# A nanobody against a Streptomyces STAS domain

We begin at a loop proline, whose backbone offered a nanobody a hydrogen bond. It belonged to our target, a STAS domain-containing protein from Streptomyces.

The target: MVSHALEQGVLVVTVHDDPGSDGRAVLLARISDLVKGHAPTSLVLVLDGPAAADSAVGVVLRVHRLCSRLGLVMSVATHSAPVRRLLEADADAGGTRLVVLARADTAIRLTAAALTAAA

The starting nanobody: QVQLVESGGALVQPGGSLRLSCAASGRTISDYTMRWYRQAPGKEREWVAYINASGDITLYEDSVKGRFTISRDDARNTVYLQMNSLKPEDTAVYYCAARDPRSPIPLLYWGQGTQVTVSS

Every structure and outcome here was computed, and none was checked by experiment. Numbering is sequential along each chain, not by antibody convention.

Initially, binder Arg35 bonded to that proline, target Pro40. The binder's CDR2 loop lay around target Leu70, while CDR3 reached across target Thr41 to the helix carrying Thr111 through Ala118. Each trial made one substitution in the reference, meaning the best design so far.

## Pro104Leu

With Pro104Leu, predicted affinity stayed about where it was. The CDR3 proline had only grazed target Val73, whereas leucine rested against target Arg97. That contact brought no evident benefit, so proline stayed.

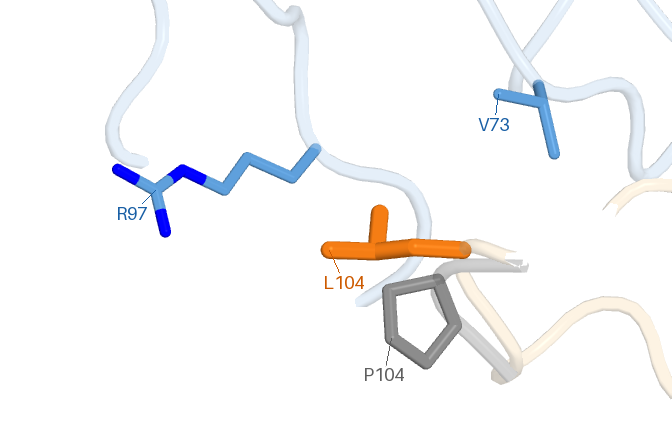
Pro104Leu, with the old side chain gray, the new one orange, and target Val73 and Arg97 blue. Only one of the repeated predictions is pictured each time, with dashes for its possible hydrogen bonds; the discussion ignores those that don't recur across predictions.

## Ile57Trp

Relative to the reference, Ile57Trp was predicted to bind far worse. In CDR2, isoleucine had leaned on target Arg69 and Leu70, but the variant could not be placed reliably. Perhaps the indole was too bulky beside that helix.

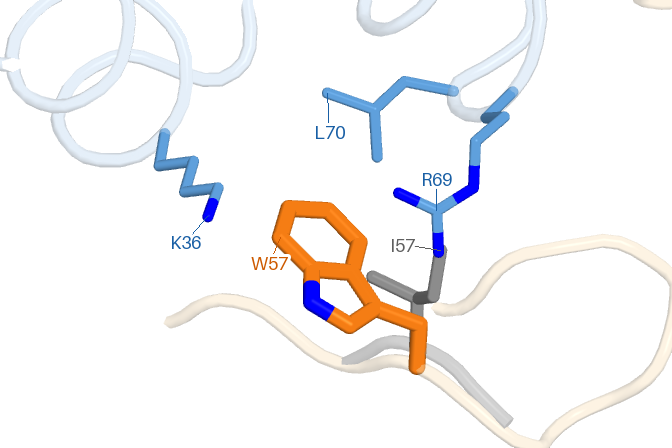
Ile57Trp superimposed on the earlier pose, with target Lys36, Arg69 and Leu70.

## Ile57Glu

Taken alone, Ile57Glu was expected to bind far less tightly than the reference. Although target Arg69 offered an opposite charge, no dependable pose emerged. Both replacements suggested a preference for a moderately sized hydrophobic residue, and isoleucine remained.

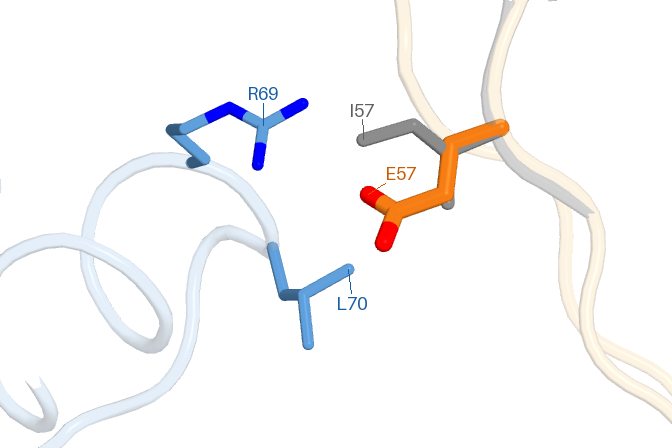
Ile57Glu superimposed on the earlier pose, with target Arg69 and Leu70.

## Pro106Val

The modelled complex bearing Pro106Val was much looser than the reference. This CDR3 proline had touched target Thr41, Ser42, Val73, Thr111, Ala114 and Leu115; with valine, the binding arrangement became uncertain. Valine is also small and nonpolar, so the ring's shape or rigidity probably mattered.

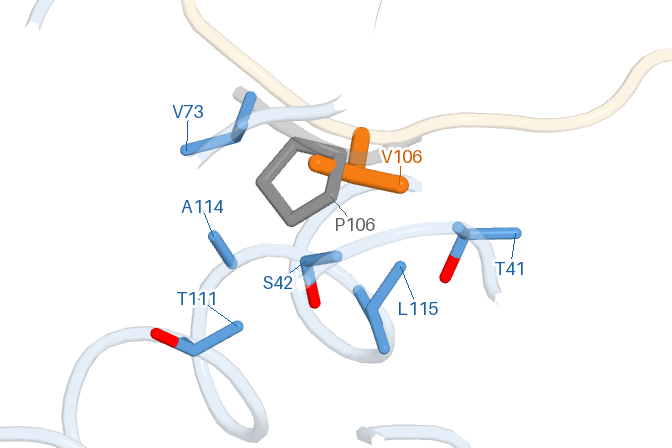
Pro106Val among target Thr41, Ser42, Val73, Thr111, Ala114 and Leu115.

## Leu59Glu

With Leu59Glu, the computed association deteriorated sharply. The CDR2 leucine had lain against target Lys36 and Leu70, and the variant found no convincing placement. Nonpolar contact there was plausibly worth more than a charge near the lysine.

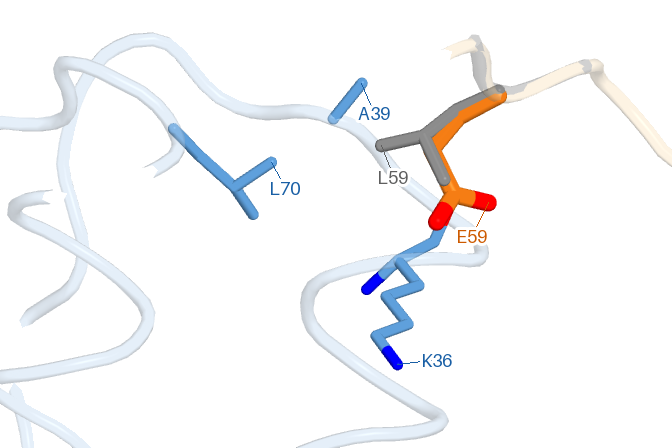
Leu59Glu overlaid on the earlier pose, with target Lys36, Ala39 and Leu70.

## Leu107Asn

With Leu107Asn, predicted affinity fell steeply. Leucine in CDR3 had met target Ala118, while the variant's pose was too uncertain to read. Asparagine may have been a liability in itself, bringing a polar amide beside a nonpolar patch.

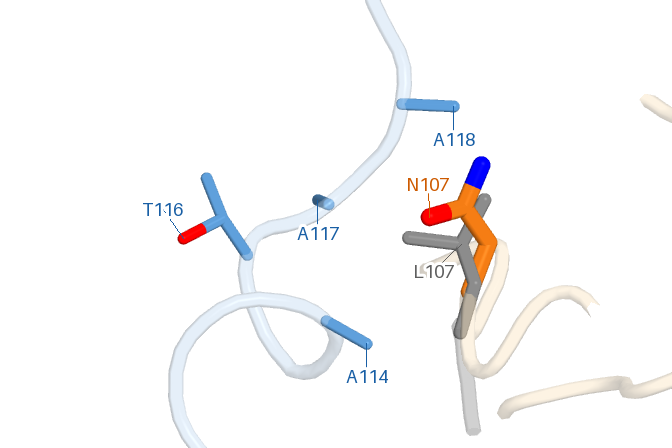
Leu107Asn overlaid on the earlier pose, with target Ala114, Thr116, Ala117 and Ala118.

## Leu107Ile

Against the reference, Leu107Ile was predicted to bind much worse. No trustworthy pose showed whether the contact with target Ala118 survived. Isoleucine is just as hydrophobic but branches closer to the backbone, which may have distorted CDR3. The starting design remained the reference.

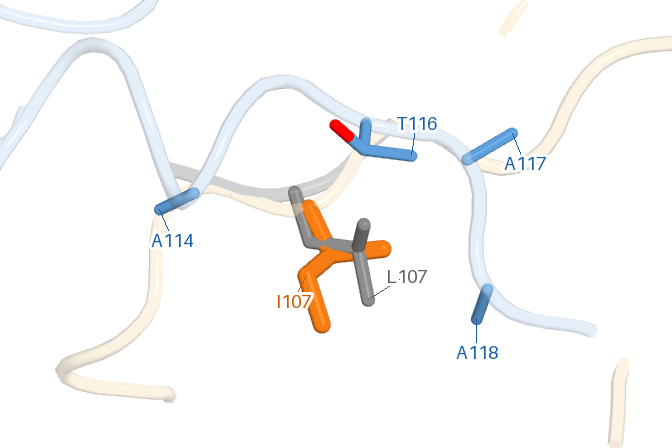
Leu107Ile overlaid on the earlier pose, with target Ala114, Thr116, Ala117 and Ala118.

## Tyr50Phe

On its own, Tyr50Phe was expected to bind more tightly, and it became the reference. This CDR2 ring lost its hydrogen bond to the backbone of target Leu70 but still pressed against that residue. Meanwhile, binder Asn52 gained a bond to the backbone of target Arg69. Removing the hydroxyl may have let the loop settle more favorably.

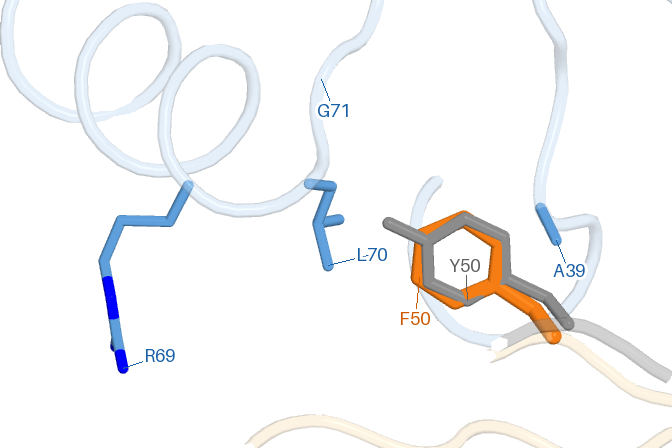
Tyr50Phe beside target Ala39, Arg69, Leu70 and Gly71.

## Arg35Lys

The complex bearing Arg35Lys was predicted to be far looser. In the reference, this CDR1 arginine hydrogen-bonded to the backbones of target Ala39 and Pro40. Lysine kept the Ala39 bond but traded Pro40 for target Thr41, and binder Arg99 lost its contact with that threonine. Positive charge alone apparently could not replace the broad guanidinium group.

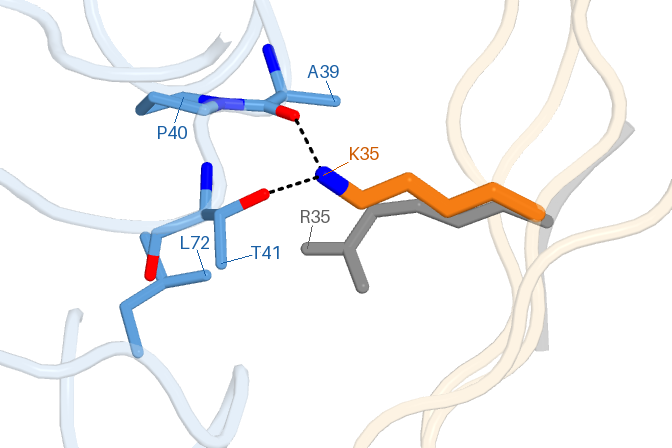
Arg35Lys beside target Ala39, Pro40, Thr41 and Leu72.

## Leu59Asp

With Leu59Asp, the modelled association weakened greatly. Leucine's contacts with target Lys36 and Leu70 gave way to an unresolved pose. Acids of both lengths had now fared badly, pointing to unwelcome charge or lost hydrophobic surface.

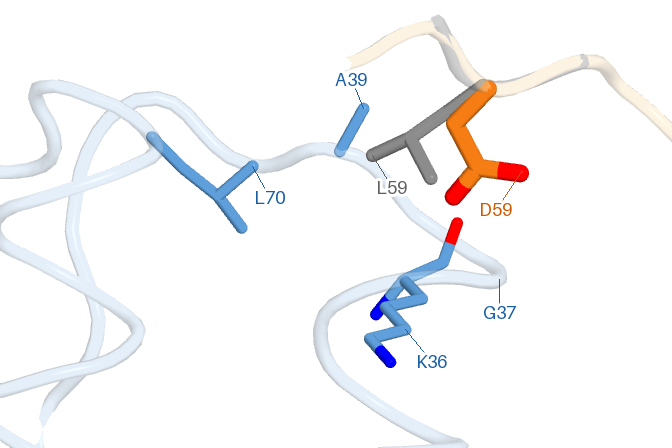
Leu59Asp set onto the earlier pose, with target Lys36, Gly37, Ala39 and Leu70.

## Arg99Gln

With Arg99Gln, predicted affinity rose, and the substitution joined Tyr50Phe in the reference. The CDR3 arginine had touched target Thr41 and bonded to the backbone of target Gly71. Glutamine kept the Thr41 contact and bonded to that residue's backbone instead.

Elsewhere, binder Arg35 gained contact with target Thr41 and binder Asn52 with target Leu70, while binder Pro106 left target Val73. The shorter, neutral side chain may have allowed a better overall fit.

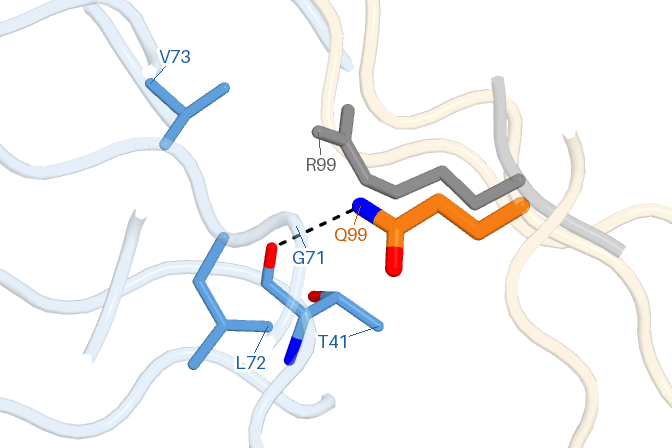
Arg99Gln beside target Thr41, Gly71, Leu72 and Val73.

## Thr28Ser

Relative to the reference, Thr28Ser was predicted to bind about equally well, and it was not kept. Neither CDR1 side chain touched the target consistently, which probably made the methyl group unimportant.

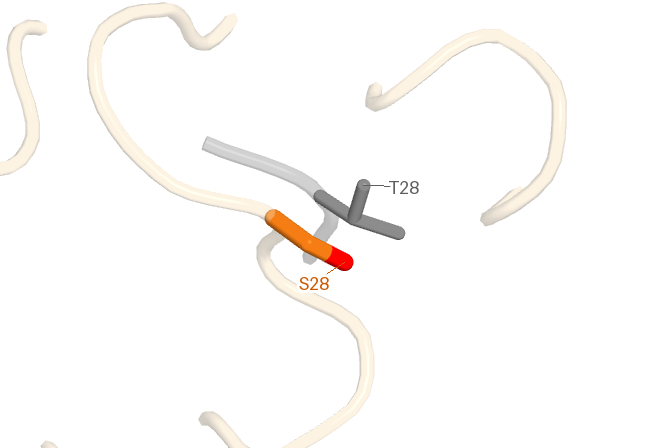
Thr28Ser, with no target residue near enough to draw.

## Arg35Met

By itself, Arg35Met was expected to bind far less tightly. Arginine had bonded to the target backbone at Ala39 and Pro40 and touched Thr41; the variant had no credible pose. Methionine's side chain cannot donate those hydrogen bonds, a likely reason for the loss.

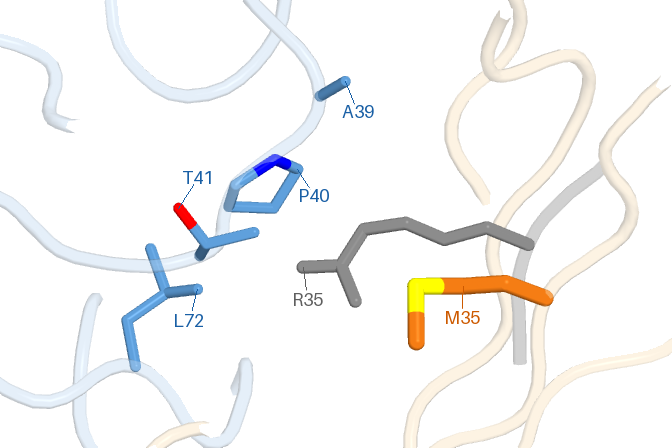
Arg35Met beside target Ala39, Pro40, Thr41 and Leu72.

## Thr33Ile

The modelled complex bearing Thr33Ile was tighter than the reference, and the substitution was carried forward. Both CDR1 residues sat against target Gly71, so the contacts did not explain the gain. A more hydrophobic side chain may have covered the glycine better.

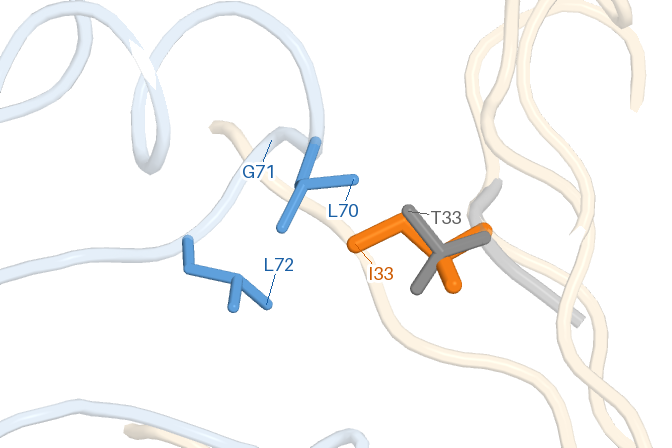
Thr33Ile beside target Leu70, Gly71 and Leu72.

## Pro106Glu

With Pro106Glu, the computed association deteriorated. Proline had contacted target Thr41, Ser42, Thr111 and Leu115, of which glutamate retained only Ser42. Binder Ile105 also lost target Ala114. As with valine, removing the ring may have unsettled CDR3, and proline stayed.

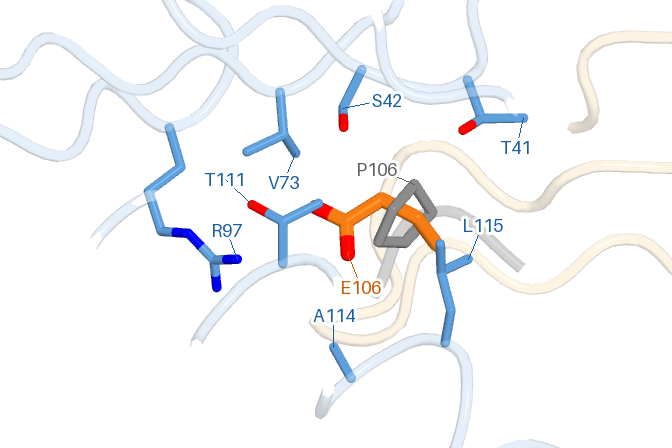
Pro106Glu among target residues including Thr41, Ser42, Thr111, Ala114 and Leu115.

## Leu107Ala

With Leu107Ala, predicted affinity was essentially unchanged, and the reference stood. Alanine gave up the contact with target Ala118, and binder Pro106 lost target Leu115. Leucine's contact therefore seemed dispensable, suggesting that asparagine and isoleucine had introduced problems of their own.

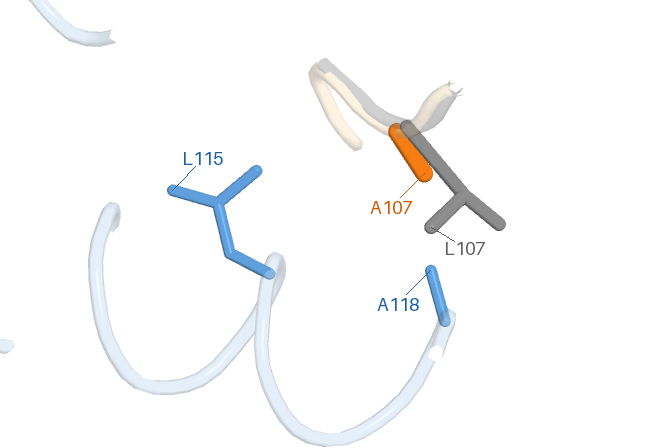
Leu107Ala beside target Leu115 and Ala118.

## Thr33Ile/Tyr50Phe/Arg99Gln

The best design overall carried Thr33Ile/Tyr50Phe/Arg99Gln. It was predicted to bind far better than the starting nanobody, with a confidently modelled interface.

Its sequence: QVQLVESGGALVQPGGSLRLSCAASGRTISDYIMRWYRQAPGKEREWVAFINASGDITLYEDSVKGRFTISRDDARNTVYLQMNSLKPEDTAVYYCAAQDPRSPIPLLYWGQGTQVTVSS

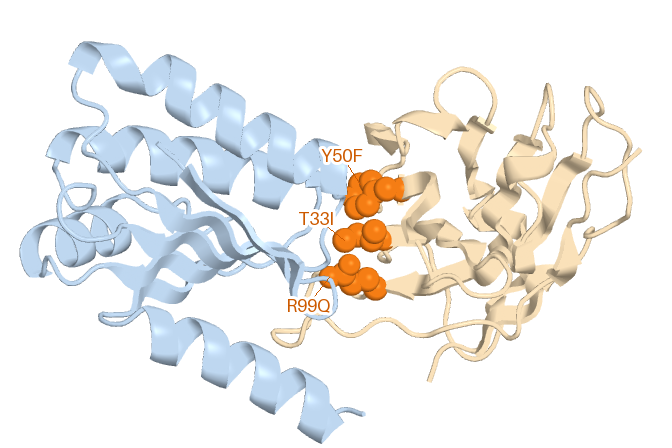
The final complex, with the target pale blue, the binder pale orange and the substituted side chains as orange spheres.

So what did this target want? At its Ala39 to Thr41 loop, the predictions favored side chains able to hydrogen-bond to backbone: arginine at binder position 35 and glutamine at 99. Around target Arg69 to Gly71, they favored nonpolar cover from binder Ile33, Phe50 and Ile57, with Leu59 nearby against target Lys36. Binder Asn52 added a backbone bond, though it was never varied. Between the target's Thr41 loop and Thr111 helix, they favored proline at binder position 106.

The predictions argued against acids at binder positions 57, 59 and 106, tryptophan at 57, valine at 106, and lysine or methionine at 35. Position 107 accepted leucine or alanine but neither asparagine nor isoleucine, while 28 and 104 tolerated the substitutions tried. Overall, they favored well-fitted nonpolar side chains and bonds to the target's backbone over acids placed beside its positive charges.